# A minibinder against a YceI-like protein

The starting design was a helical minibinder of 68 residues, set against a mostly helical patch on the lipid/polyisoprenoid-binding YceI-like domain-containing protein of Pedobacter sp. KBW06. All structures and binding changes described here were computed, not measured.

Target sequence: MSMTKSNCYSGNFLHSTGILMYAAIAIGCNQSNNTSQPPPALTSKNLYVVYDSVKVHWTAFKTTSKIAVKGTFTNIELKGIKDGQSLKQVLNGSFFTISVSNIFSNNEIRDLRLKTIFFGAMKNPEVISGTLHYKNDIPYLYLKINGIAKEVPLETSFKNNRLKLKASIQLLDFNAVKALAALNAVCFEQHKGADGISKIWDEVEVVGTVLFSDKRQIHN

Starting binder: GFSYKDAMARILAKALDAETLREAVKEEAKSMTKSDKEIFKSYTEKLLAPDKPKGVREVLKMMIKLLS

In the binder's first helix, K5 reached target G120, L12 lay against target L112, R113 and I117, and A13 met target V186. The next loop touched target R113 and Q190, and binder L21 rested on target I109. Farther along, binder K52 met target S101, while the fourth helix covered target E108 and L112.

Each trial mutated the template, meaning the best binder so far, and was judged against it.

## 1. K5M and K52Y

Binder K5 hydrogen-bonded to the backbone of target G120, while binder K52 lay against target S101, near the like charge of target K115. With K5M and K52Y, predicted binding deteriorated. The variant could not be placed reliably, so contacts offered no explanation, and neither mutation could be blamed alone.

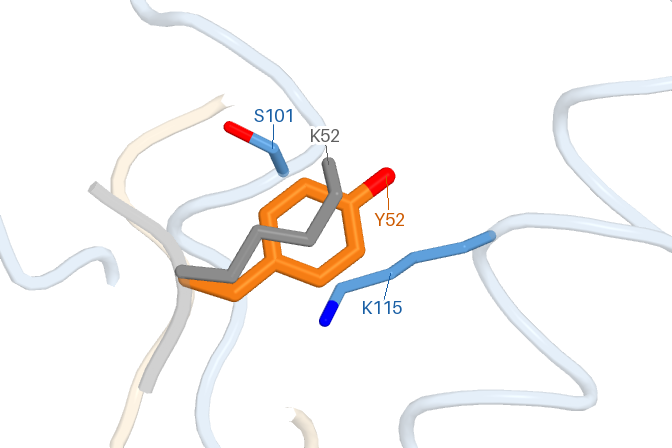
K52Y beside target S101 and K115, with the old side chain gray, the new one orange and target residues blue. Each close-up shows one of several predicted models, with close polar atoms joined by dashes; the discussion ignores those that don't recur across predictions.

## 2. A15W

Binder A15, in the loop after the first helix, hydrogen-bonded through its backbone to target R113. A15W rendered the modelled binder less sticky toward the target. No dependable pose emerged, but the bulky indole may have lacked room where the loop approached the target.

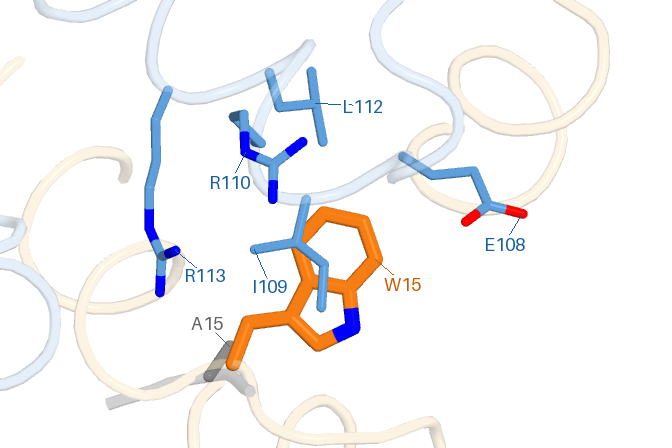
A15W laid onto the template's pose, with target E108, I109, R110, L112 and R113.

## 3. L16A

The next binder residue, L16, rested against target Q190. Once L16A was made, the predicted interaction stayed about the same, and the template was kept. Alanine only grazed target I109, suggesting that the leucine's contact with Q190 had contributed little.

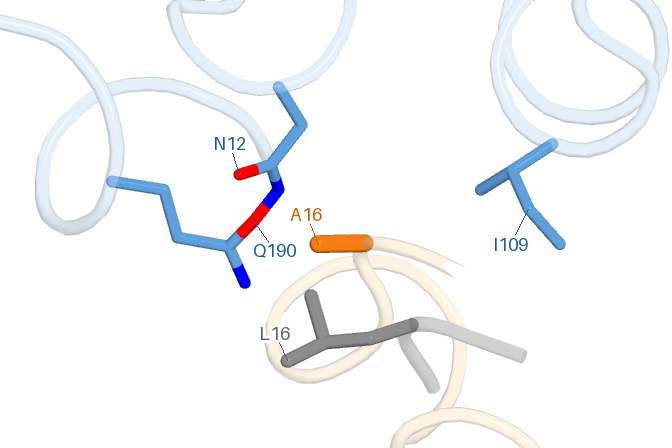
L16A with target N12, I109 and Q190.

## 4. L12W

Binder L12 nestled among target L112, R113 and I117, and its backbone hydrogen-bonded to R113. With L12W, the computed association seemed to deteriorate. The variant had no trustworthy pose; a rigid double ring was plausibly too large for a site that accommodated leucine.

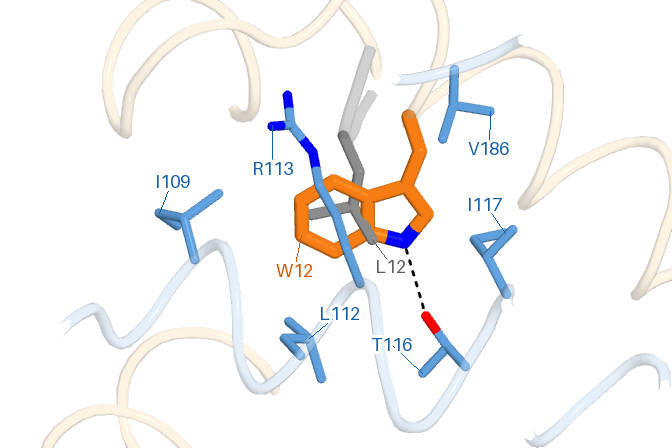
L12W among target I109, L112, R113, T116, I117 and V186.

## 5. K5F

Binder K5, hydrogen-bonded to the backbone of target G120, was now mutated alone. The model said K5F greatly strengthened the interface, and this variant became the template.

Phenylalanine traded the hydrogen bond for packing against target I117, G120 and A121. Small residues such as glycine and alanine leave a shallow, nonpolar surface on a helix, which probably suited a flat ring. Methionine in trial 1 had no such ring, although K52Y confounded that comparison.

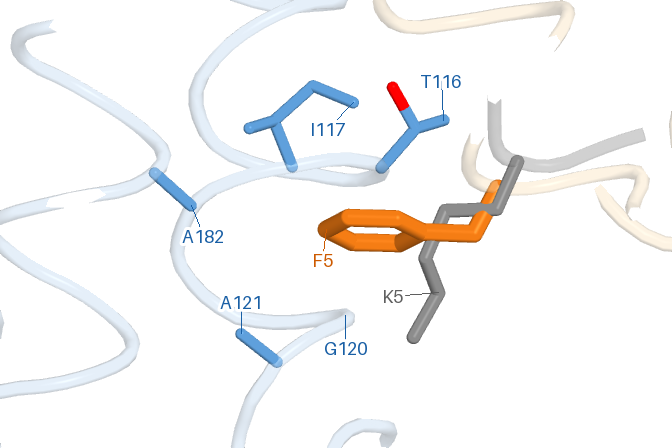
K5F with target T116, I117, G120, A121 and A182.

## 6. L12E and L60R

In the new template, binder L12 lay against target L112 and R113 and kept its backbone hydrogen bond, while binder L60, in the fourth helix, brushed target L112. With L12E and L60R, predicted binding deteriorated sharply. No reliable placement was found. Both mutations put charges beside a hydrophobic target residue, where shedding water would probably be costly, but their effects could not be separated.

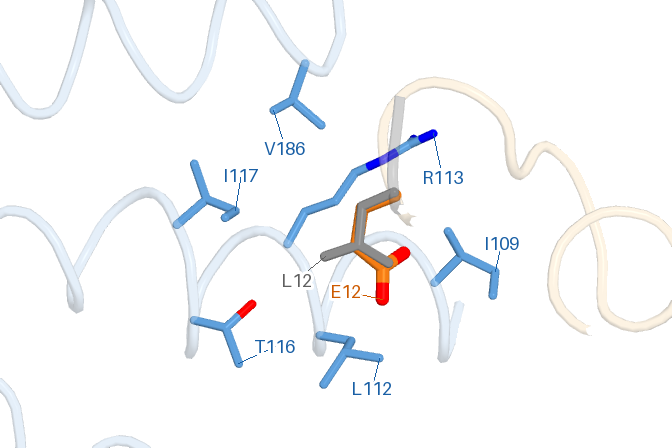
L12E laid onto the template's pose, with target residues including L112, R113 and I117.

## 7. L12M and M63V

Binder L12 still contacted target L112 and R113, and binder M63, in the fourth helix, lightly touched target L112. Together, L12M and M63V made the binder less sticky in the prediction.

Binder M12 kept the leucine's contacts and added target I117, whereas binder V63 made no lasting contact. A longer contact list thus did not guarantee a better design. Methionine's flexibility or valine's shorter reach and weaker helix preference might have been responsible.

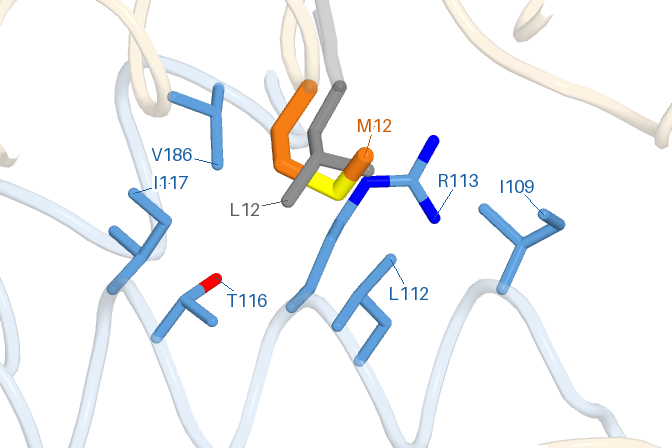
L12M among target I109, L112, R113, T116, I117 and V186.

## 8. P50V

Binder P50, at the end of the third helix, had no consistent contact with the target. Once P50V was made, the predicted interaction was greatly strengthened, and the mutation joined K5F in the template.

The backbone of V50 hydrogen-bonded to target S101. Nearby, binder D51 gained a salt bridge with target K115, binder K52 settled against target N102, and binder V56 reached target L112. Proline restricts the backbone and lacks an amide hydrogen, so replacing it probably let this whole segment fit more closely.

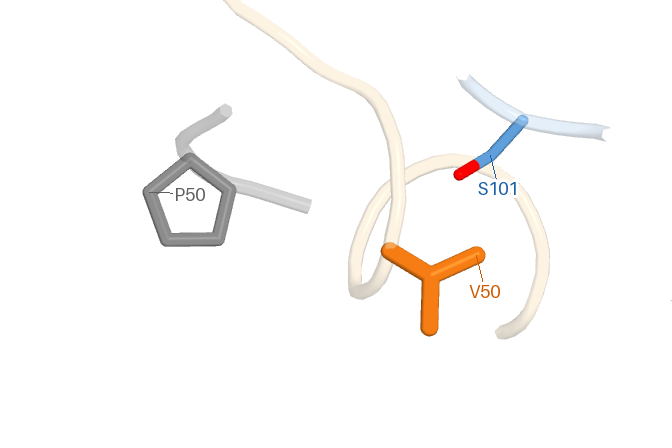
P50V beside target S101, with the old binder laid onto the new pose.

## 9. F5N

Binder F5 covered target I117, G120 and A121. With F5N, the modelled association deteriorated severely. Asparagine only skimmed I117, and the contacts of binder K52 with target N102 and binder V56 with target L112 disappeared. The small polar amide apparently could not replace the ring, which may also have steadied distant parts of the interface.

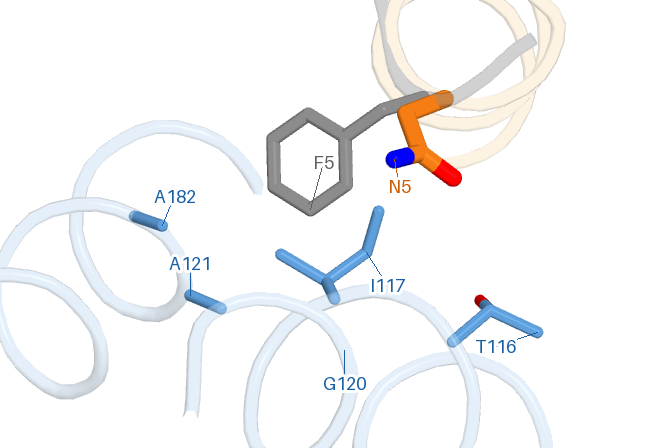
F5N with target T116, I117, G120, A121 and A182.

## 10. M8K and M63I

Binder M8, in the first helix, pressed against target T116 and I117, while binder M63 just reached target L112. The model said M8K with M63I greatly weakened the interface, and it gave no dependable pose. Burying a lysine was one plausible cause. However, as in trial 7, position 63 also received a beta-branched residue, so neither mutation could be singled out.

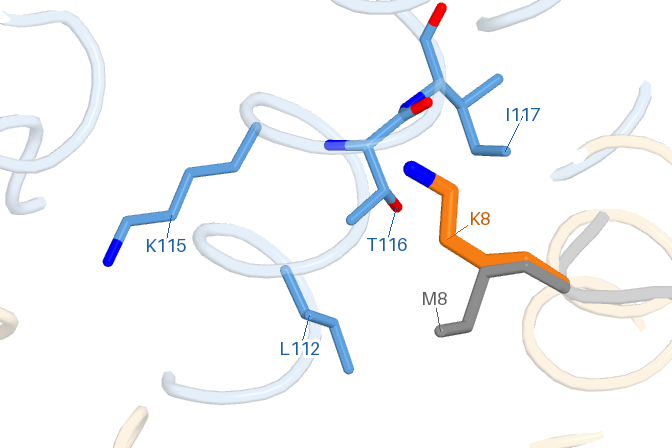
M8K laid onto the template's pose, with target L112, K115, T116 and I117.

## 11. F40L and T44V

Binder F40 and T44 sat in the third helix, neither in steady contact with the target. With F40L and T44V, predicted binding improved, and both entered the template.

The new residues did not engage the target either. Instead, binder Y43 came to rest on target T116, while binder M8 lost its packing against target I117. The pair may have repacked the binder and repositioned the tyrosine, though the share of each mutation remained unknown.

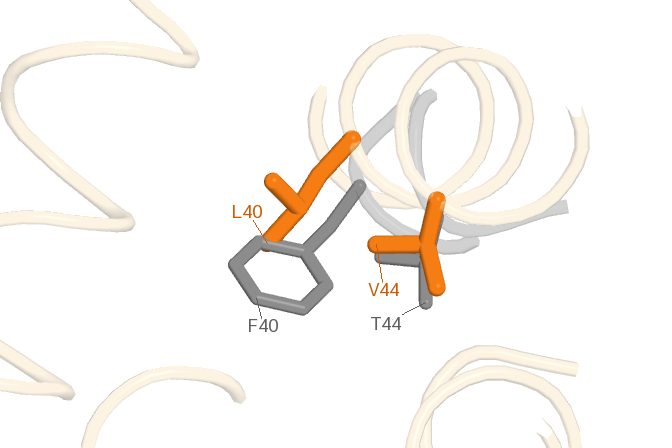
F40L and T44V, with no target residue close enough to be drawn.

## 12. A18K

Binder A18, in the second helix, grazed target E108 and I109. A18K left the modelled binder about as sticky as before and was not carried forward. Lysine made the same faint contacts and formed no salt bridge with E108, probably because it remained mostly in solvent.

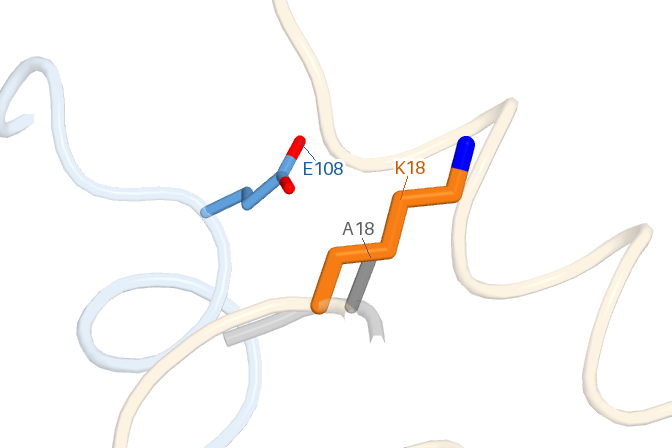
A18K near target E108.

## 13. A15Q

Binder A15 still offered its backbone to target R113. Once A15Q was made, the computed interaction was badly undermined, and the binder could not be placed with confidence. Since polar glutamine and aromatic tryptophan both fared poorly, size seemed the likelier common problem.

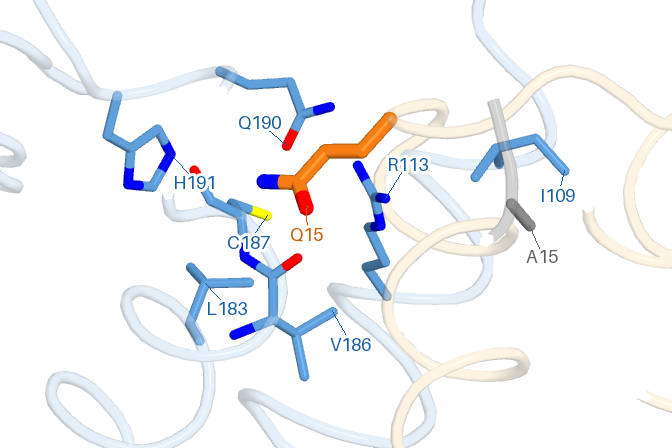
A15Q laid onto the template's pose, with target residues including I109, R113, V186 and Q190.

## 14. A15R and A18W

Binder A15 hydrogen-bonded to target R113, and binder A18 lay at the edge of target E108 and I109. With A15R and A18W, the predicted association deteriorated markedly. There was no reliable pose to inspect. Arginine might have crowded the loop and repelled target R113, consistent with the earlier mutations at position 15, but A18W could also have contributed.

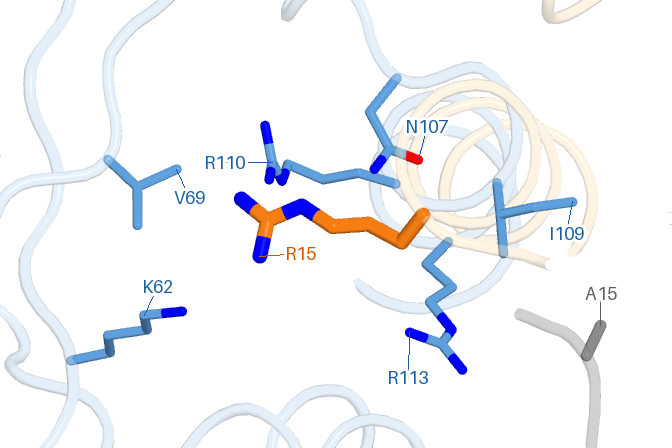
A15R laid onto the template's pose, with target residues including N107, I109, R110 and R113.

## 15. A9W

Binder A9, in the first helix, lightly touched target I117 and V186. The model said A9W weakened the interface, so the template stayed unchanged. Yet tryptophan packed against target I117, A185 and V186 and hydrogen-bonded to the backbone of target A182. These added contacts did not explain the loss.

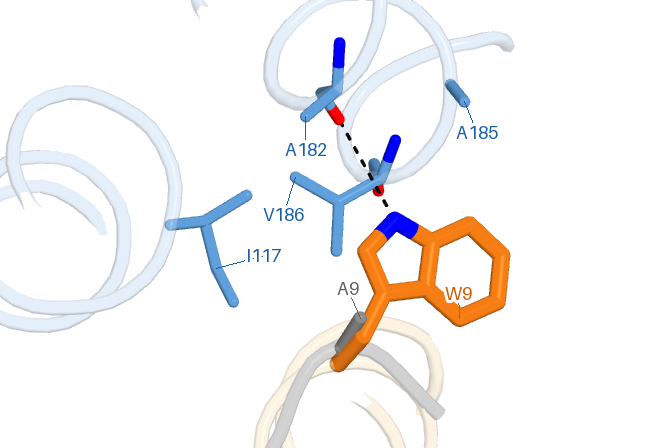
A9W with target I117, A182, A185 and V186.

## The final design and what the target favored

The best design came from trial 11 and carried K5F, F40L, T44V and P50V. It was predicted to bind far better than the starting design, through a confidently modelled interface.

Final binder: GFSYFDAMARILAKALDAETLREAVKEEAKSMTKSDKEILKSYVEKLLAVDKPKGVREVLKMMIKLLS

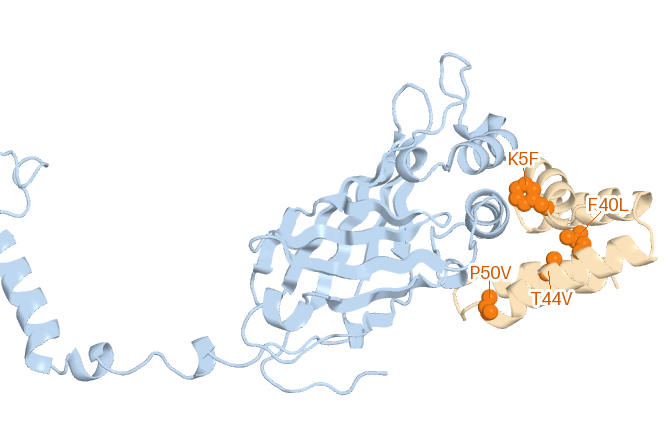
The final complex, with the target pale blue, the binder pale orange and side chains that differ from the start as orange spheres.

The predictions favored a largely nonpolar binder face along target residues 108 to 121. That meant an aromatic ring at binder position 5 over target I117, G120 and A121, leucine at position 12 against target L112, R113 and I117, and a small alanine at position 15, its backbone bonded to target R113. Binder M8, Y43 and L47 surrounded target T116, while binder L21, V56 and V59 covered the patch of target E108, I109 and L112, though none of these supporting residues was tested alone.

The predictions also favored valine over proline at binder position 50, which brought a backbone bond to target S101 and a salt bridge from binder D51 to target K115. Behind the interface, they preferred binder L40 and V44 as a pair. Binder positions 16 and 18 tolerated alanine and lysine, respectively, without gain.

They argued against larger residues at binder position 15, tryptophan at 9 or 12, and a small polar residue at 5. On the weaker evidence of paired mutations, they also discouraged charges at binder positions 8, 12 and 60, and beta-branched residues at 63.